# Editing an antibody Fv against RutC

The target is the bacterial aminoacrylate peracid reductase RutC.

Target sequence: MARPVRVGNLVEVSGTAAADEQGNILGGDDYYEQTKAALRIIGEGLGQLGAFLEHVVRTRVYLRDPGRWEDAGRAHGEVFGQIRPANTIVGVAGFVDPRILVEVEATAVVEES

Starting Fv, numbered sequentially along each chain: VH: EVQLVESGGGLVQPGGSLRLSCAASEFTISDYAMSWVRQAPGKGLEWVSVIATGDTTYYADSVKGRFTISRDSSKNTLYLQMNSLRAEDTAVYYCARLGDGGYFEYWGQGTLVTVSS VL: DIQMTQPPSPLFASVGDRVTITCRASQSVAFYLAWYQQKPGKAPKLLIYKADDLASGVPSRFSGSGSETEFTLTISSLQPDDFATYYCQQYLLKPWTFGQGTKVEIK

Folding the sequences together gives this model.
């Protein structure tokens, strides 16, 4: 679940996996589906602090297997293709839960209309 | 149950002003993003404005500079101040509570604003 | 702005029919798509959000599908209470926009 923090107009969403509040993995063993689910959870977290996906200026996508970057990139592009935050996709040695394939973090800047 | 009740609609001349109110019950209005959505007679729905949690506001281009969304947490009430009204602002105005993101989870029954000479 | 297009109204159907209503976006909205039902003289009511999640209290005969630019609302067995106008709405990018509505009329 997303853990957002807001200071002024800056909203930081911590590394978010495709996991519900009960710890079930959403999206199965699929990098695209896990990325999609993580992005849904990030969107919910942004909303709690008065931000929307349009405010996202930075994303980082952490992969268990960086060779699967195209699947994660596809999910990211479906959401952010028009918003175009600065993005990084990198491989990591692992996650706390071995079922997690992807974690995503996001930074948003809220501006008045 | 969540209820939203709009008031303040009526007949106003072009160039006039009107303030709409939306009284909320069974939830605390400041905990949610709140929006106004309008529907011209016989027409579809048009998003007008949103006030997010934390009180950042956003407006459709057609109303920007003329309309102001606000809320008063002590009265649990959302407002829309409408200035420089035009004939094309004639519509039923709905108050809505947002879900997670920009969809409208609960709606009031609306209040009619008619802008006519 | 993202334009949302629905088929021309009205759509005629009989009680018991399977009814499908489509919605097309002018550019990808991912899964940020909602469906609303509106009856004459009443406020809209949320049916579906996230393209395929059923809102609380909505009968299971309603379902949503699709992603990106093509979406469908399905009523598996039309009931008399389902005579209404149905709107899709994207909520990926402001301004949030609605389709023009599809009116379902019972034959």
């Amino acid at each position: 679940m997303a853990r957002p923090v807001r200071v002024g107009n800056l909203v930081e969403v911590s590394g978010t996996a495709a996991a519900d509040e009960q710890g079930n993995i959403l999206g199965g063993d699929d990098y695209y589906e896990q990325t999609k689910a993580a992005l849904r959870i990030i969107g919910e977290g942004l909303g709690q602090l008065g931000a929307f996906l349009e405010h996202v200026v930075r994303t980082r996508v952490y992969l268990r297997d960086p060779g699967r970057w195209e699947d994660a990139g596809r999910a990211h592009g479906e959401v952010f293709g028009q918003i175009r935050p600065a993005n990084t996709i990198v491989g990591v040695a692992g996650f706390v839960d071995p079922r997690i394939l992807v974690e995503v973090e996001a930074t948003a800047v809220v501006e008045e209309s | 149950e969540v209820q939203l009740v709009e008031s303040g609609g009526g007949l106003v001349q072009p160039g006039g002003s009107l303030r709409l109110s939306c009284a909320a019950s069974e939830f605390t209005i400041s905990d949610y993003a709140m929006s106004w959505v309008r529907q011209a007679p016989g027409k579809g729905l048009e998003w007008v404005s949103v006030i997010a949690t934390g009180d950042t506001t956003y407006y459709a281009d057609s109303v920007k500079g003329r309309f102001t969304i606000s809320r008063d947490s002590s009265k649990n009430t959302l407002y829309l101040q409408m200035n420089s009204l035009r004939a094309e602002d004639t519509a039923v105005y709905y108050c809505a509570r947002l879900g997670d993101g920009g969809y409208f989870e609960y709606w009031g029954q609306g209040t009619l604003v008619t802008v006519s000479s | 702005d993202i334009q949302m297009t629905q088929p021309p109204s009205p759509l005629f159907a009989s009680v018991g029919d399977r009814v499908t209503i489509t919605c097309r976006a002018s550019q990808s909205v991912a899964f940020y798509l909602a469906w609303y039902q509106q009856k004459p003289g009443k406020a809209p009511k949320l049916l579906i959000y996230k393209a395929d999640d059923l809102a609380s209290g909505v009968p299971s005969r309603f379902s949503g599908s699709g992603s990106e630019t093509e979406f469908t609302l399905t009523i598996s067995s039309l009931q008399p209470d389902d005579f209404a106008t149905y709107y899709c709405q994207q909520y990926l990018l402001k301004p949030w926009t609605f389709g023009q509505g599809t009116k379902v009329e019972i034959k």

All structures and binding outcomes here are computed predictions, not measurements.

## VH Tyr58Phe

Is VH Tyr58Phe tolerated without loss of affinity? Yes, predicted affinity is about unchanged, so the starting design remains the baseline. In CDR-H2, Tyr58 hydrogen-bonds to target His55 and touches Ser113. Phenylalanine loses that bond but lies against target Phe52, His55, Glu112 and Ser113, which may compensate.

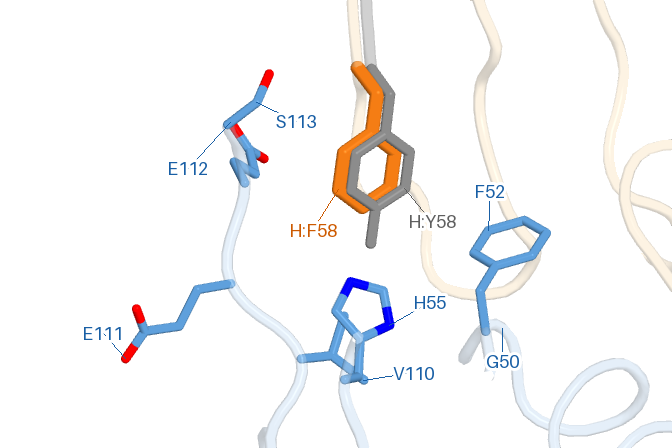
VH Tyr58Phe near target Phe52, His55, Glu112 and Ser113, with the old side chain gray, the new one orange and the target blue. The close-ups each come from a single predicted structure, whose polar contacts are dashed; the discussion ignores those that don't recur across predictions.

## VL Leu93Ile

Is VL Leu93Ile bad news for binding? It is predicted to be neither good nor bad, and the baseline stays. Leu93 in CDR-L3 meets target Glu54, Gln82 and Ile83. Isoleucine keeps only Ile83, suggesting that the others matter little to this side chain.

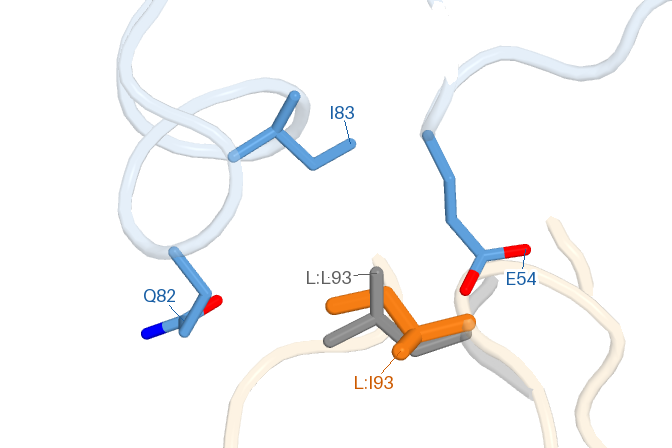
VL Leu93Ile beside target Glu54, Gln82 and Ile83.

## VH Thr53Val

Would you expect VH Thr53Val to loosen the Fv's hold? It tightens the predicted hold and becomes the baseline. This CDR-H2 residue trades a hydrogen bond to the backbone of target Gly50 for contact with Leu49. Valine has threonine's shape without the hydroxyl, which may suit a nonpolar neighbor. The gain comes despite VH Thr57 losing its backbone bond to target Ser113 and VL Gln27 leaving target Gln82.

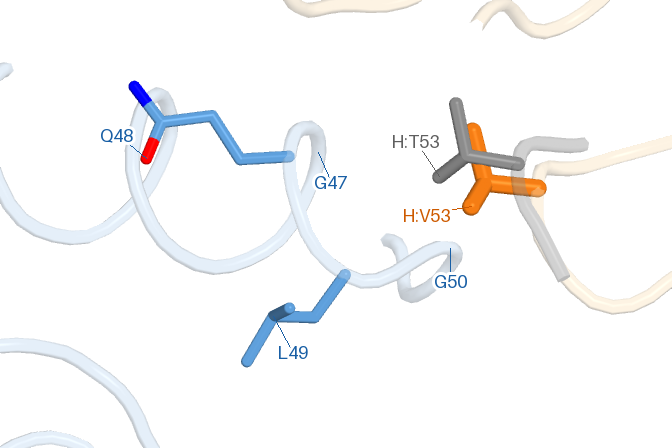
VH Thr53Val beside target Leu49 and Gly50.

## VH Val53Pro

After VH Val53Pro, does binding go down? Yes, predicted binding falls, and valine stays. Proline touches target Gly50 instead of Leu49, while VL Gln27 regains target Gln82. Losing Leu49 may be the cost, though proline's rigid ring could also constrain the loop.

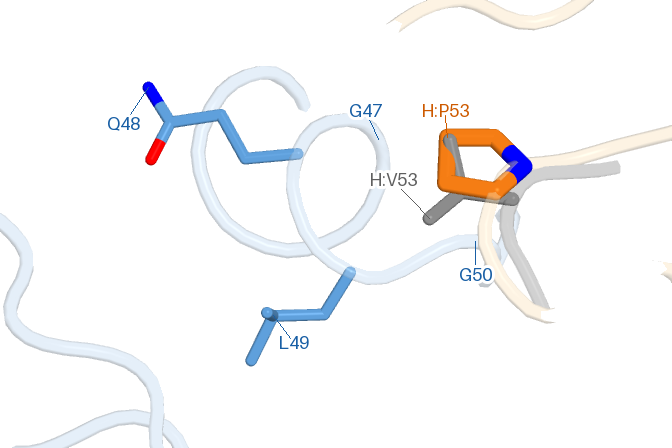
VH Val53Pro beside target Leu49 and Gly50.

## VH Tyr58Leu

Where does VH Tyr58Leu land relative to the baseline? Far below it in predicted binding, so it is dropped. Tyrosine touches and hydrogen-bonds to target His55, but with leucine the complex cannot be modelled reliably. The missing bond alone is an unlikely cause, since phenylalanine also lacks it.

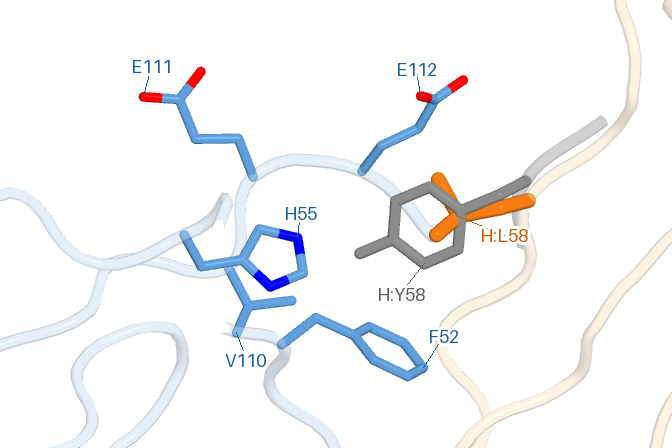
VH Tyr58Leu near target Phe52 and His55.

## VL Leu93Phe

Is VL Leu93Phe tolerated? No, predicted affinity drops, and leucine stays. The ring meets the same target residues, Glu54, Gln82 and Ile83, but its bulk may shift the Fv. VL Leu92 gains target Leu53, while VH Val53 loses target Leu49 and VL Ala30 loses target Glu78.

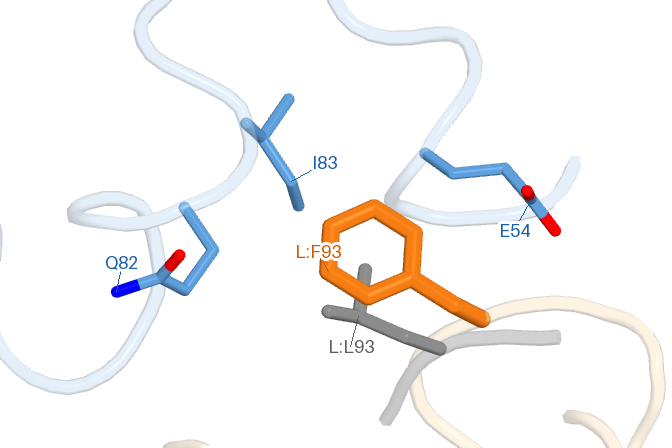
VL Leu93Phe beside target Glu54, Gln82 and Ile83.

## VL Phe31Lys

Is VL Phe31Lys bad news for binding? Yes, predicted binding is far weaker, and the edit is discarded. Phe31 in CDR-L1 rests against target Lys36 and Arg40. Lysine finds no lasting contact, and VH Val53 loses target Leu49. These long, positive target side chains probably welcome an aromatic face and repel another positive charge.

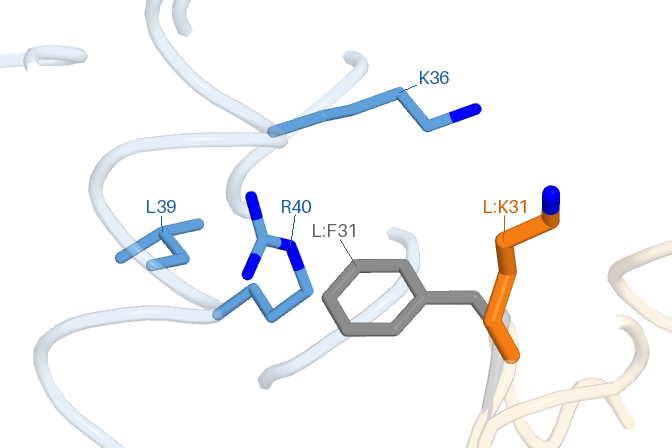
VL Phe31Lys beside target Lys36, Leu39 and Arg40.

## VL Lys50Tyr

Would you expect VL Lys50Tyr to loosen the hold? It greatly tightens the predicted hold and becomes the baseline. Lys50 in CDR-L2 forms a salt bridge with target Glu44 but also lies against the positive Arg40. Tyrosine gives up the bridge and keeps Arg40. Replacing a like charge with a ring, a good partner for arginine, plausibly outweighs the loss.

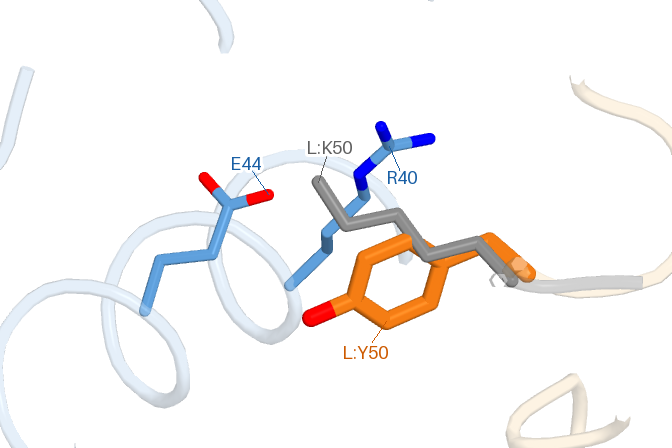
VL Lys50Tyr beside target Arg40 and Glu44.

## VL Tyr49Gln

Does binding go down after VL Tyr49Gln? No, predicted binding stays about level, and the baseline is unchanged. This framework tyrosine only grazes target Arg40, and glutamine makes no persistent contact, so there seems little to lose.

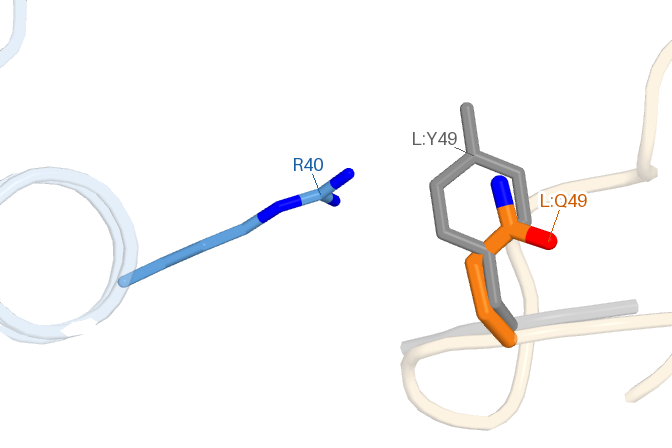
VL Tyr49Gln near target Arg40.

## VL Tyr50Glu

Where does VL Tyr50Glu land? Below the baseline in predicted binding, so tyrosine stays. Glutamate keeps the contact with target Arg40 and adds a salt bridge and backbone hydrogen bond to it, and VL Asp52 also pairs with Arg40. However, the new charge sits near target Glu44, and VH Tyr58 loses target Phe52. With opposite charges side by side on this helix, either charge at VL position 50 may meet repulsion.

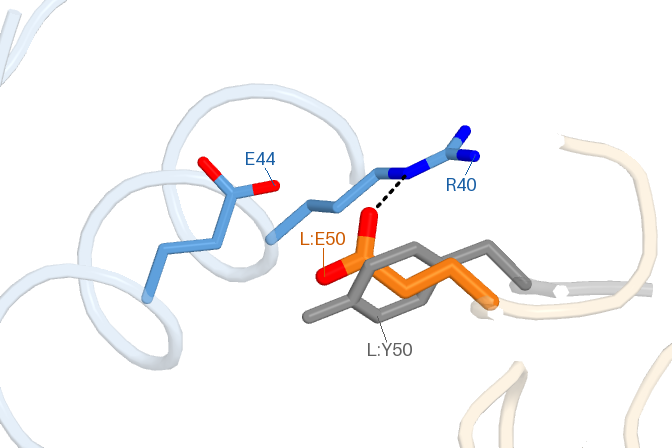
VL Tyr50Glu beside target Arg40 and Glu44.

## VL Tyr32Gln

Is VL Tyr32Gln tolerated? Yes, with predicted affinity about unchanged, though it is not carried forward. Tyr32 in CDR-L1 covers target Leu53 and Val79, whereas glutamine just brushes Leu53. VH Ala52 and Tyr58 also lose target Phe52, and VL Leu93 loses target Glu54. The contacts do not explain why this costs so little.

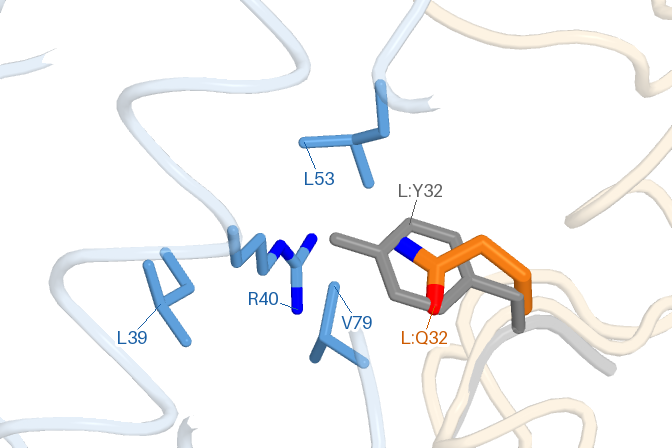
VL Tyr32Gln near target Leu53 and Val79.

## VH Gly102Tyr

Is VH Gly102Tyr bad news for binding? No, the prediction is good news, and this becomes the baseline. Gly102 in CDR-H3 has no stable contact. Tyrosine reaches target Gly47, Ala51 and Phe52 and hydrogen-bonds to the Ala51 backbone, probably filling space left by small target residues. Elsewhere, VH Asp100 gains target Gln48 and VL Tyr50 hydrogen-bonds to target Glu44, while VH Thr56 loses target Val110.

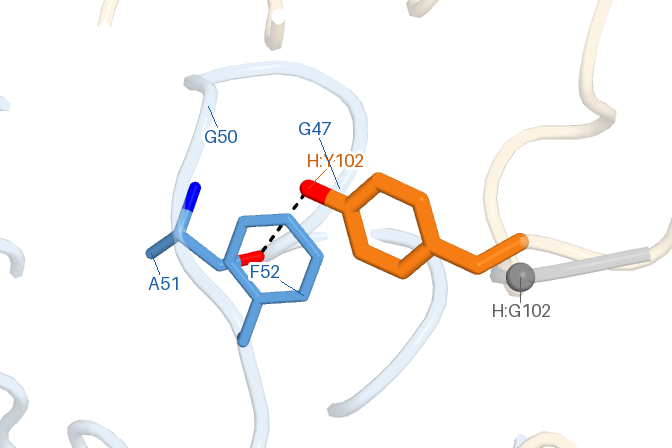
VH Gly102Tyr beside target Gly47, Ala51 and Phe52.

## VH Asp100Val

Would you expect VH Asp100Val to loosen the hold? The predicted hold is about the same, and the baseline stands. Asp100 in CDR-H3 touches target Glu44 and hydrogen-bonds to Gln48, while valine keeps only Glu44. Removing a negative charge near glutamate may offset the lost bond.

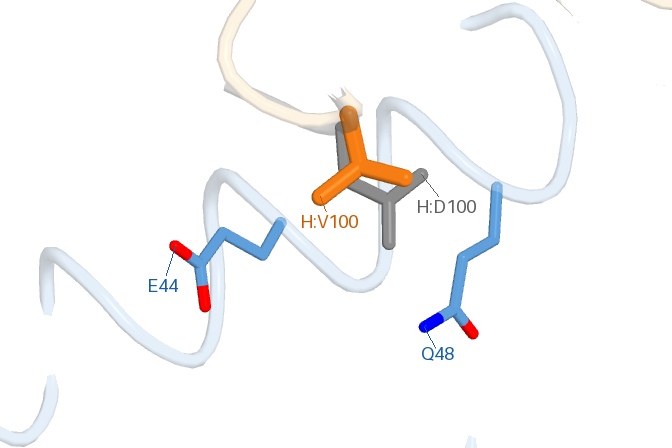
VH Asp100Val beside target Glu44 and Gln48.

## VH Thr57Gln

Does binding go down after VH Thr57Gln? No, it is predicted to stay roughly level, and threonine is kept. This CDR-H2 residue now only skims target Ser113, and glutamine settles on no partner, so the position appears peripheral.

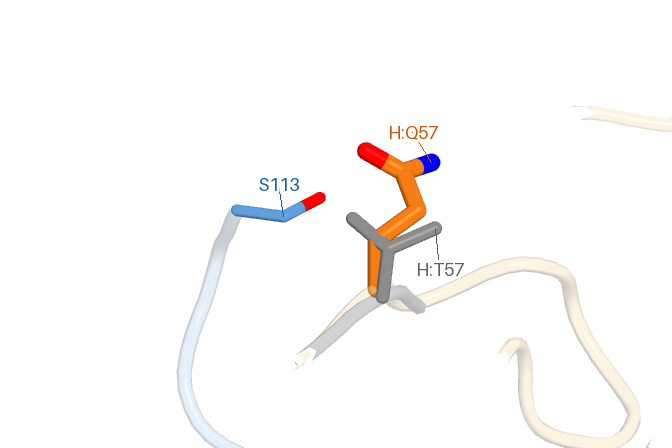
VH Thr57Gln near target Ser113.

## VL Ala30Arg

Where does VL Ala30Arg land? Far below the baseline in predicted binding, so it is dropped. Ala30 in CDR-L1 sits against target Glu78 and Val79. Arginine might seem a partner for that glutamate, but it yields no trustworthy model of the complex. Lack of room is a possible cause.

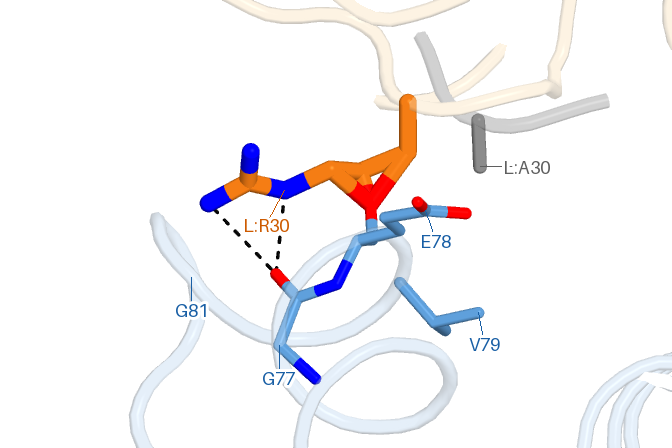
VL Ala30Arg near target Glu78 and Val79.

## VH Tyr58Gln

Is VH Tyr58Gln tolerated? Yes, predicted affinity is about unchanged, and the baseline stays. Glutamine keeps target Phe52 but loses the bond to His55. Elsewhere, VH Val50, VH Thr56 and VL Leu92 gain target Phe52, Val110 and Val79 respectively, while VL Ser28 loses its bond to the target Glu78 backbone and VL Lys94 fits less closely against target Glu54. A ring thus seems optional here, and the contacts leave leucine's result, on an earlier baseline, unexplained.

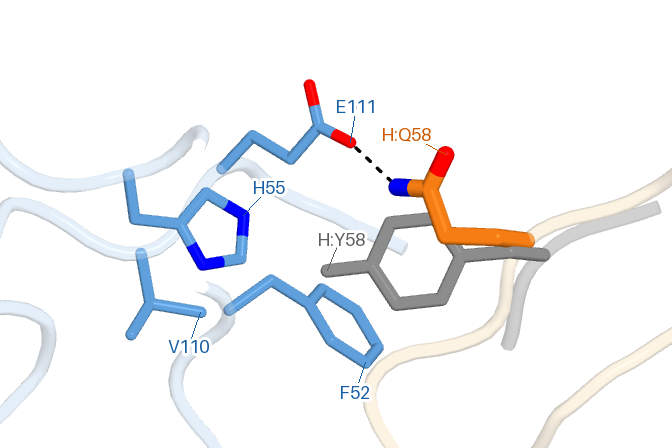
VH Tyr58Gln near target Phe52 and His55.

## The resulting design

The best design carries VH Thr53Val, VL Lys50Tyr and VH Gly102Tyr. It is predicted to bind far better than the start, with a confidently modelled interface.

Final sequence: VH: EVQLVESGGGLVQPGGSLRLSCAASEFTISDYAMSWVRQAPGKGLEWVSVIAVGDTTYYADSVKGRFTISRDSSKNTLYLQMNSLRAEDTAVYYCARLGDGYYFEYWGQGTLVTVSS VL: DIQMTQPPSPLFASVGDRVTITCRASQSVAFYLAWYQQKPGKAPKLLIYYADDLASGVPSRFSGSGSETEFTLTISSLQPDDFATYYCQQYLLKPWTFGQGTKVEIK

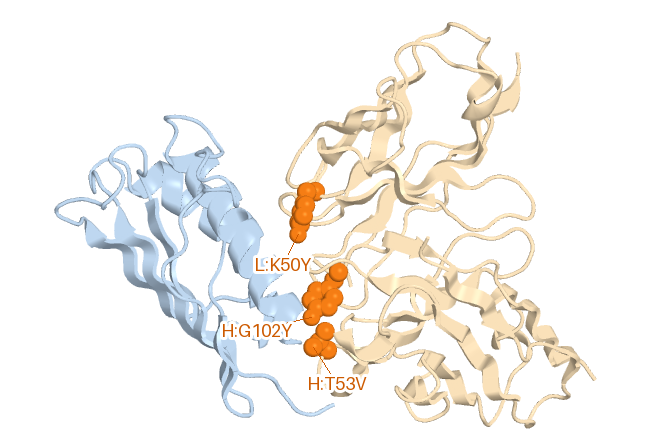
The final complex of pale blue target and pale orange Fv, with VH Val53, VL Tyr50 and VH Tyr102 as orange spheres.

## What RutC wants from a binder

The predictions favor aromatic side chains along the target helix bearing Lys36, Arg40 and Glu44, namely phenylalanine at VL 31 and tyrosine at VL 50. Just beyond it, they favor tyrosine at VH 102, reaching target Ala51 and Phe52, and valine at VH 53, against target Leu49.

They also favor keeping a small residue at VL 30 and leucine or isoleucine at VL 93. VH 58 accepts tyrosine, phenylalanine or glutamine, and VL 32, VL 49, VH 57 and VH 100 each tolerate the substitution tried. VL Lys94 and Trp96 touch target Phe52, and Lys94 pairs with target Glu54, but neither was tested.

The predictions disfavor lysine at VL 31, either charge at VL 50, arginine at VL 30, phenylalanine at VL 93, proline at VH 53 and leucine at VH 58. Near target Arg40, an uncharged ring is predicted to serve better than a salt bridge that brings a like charge with it.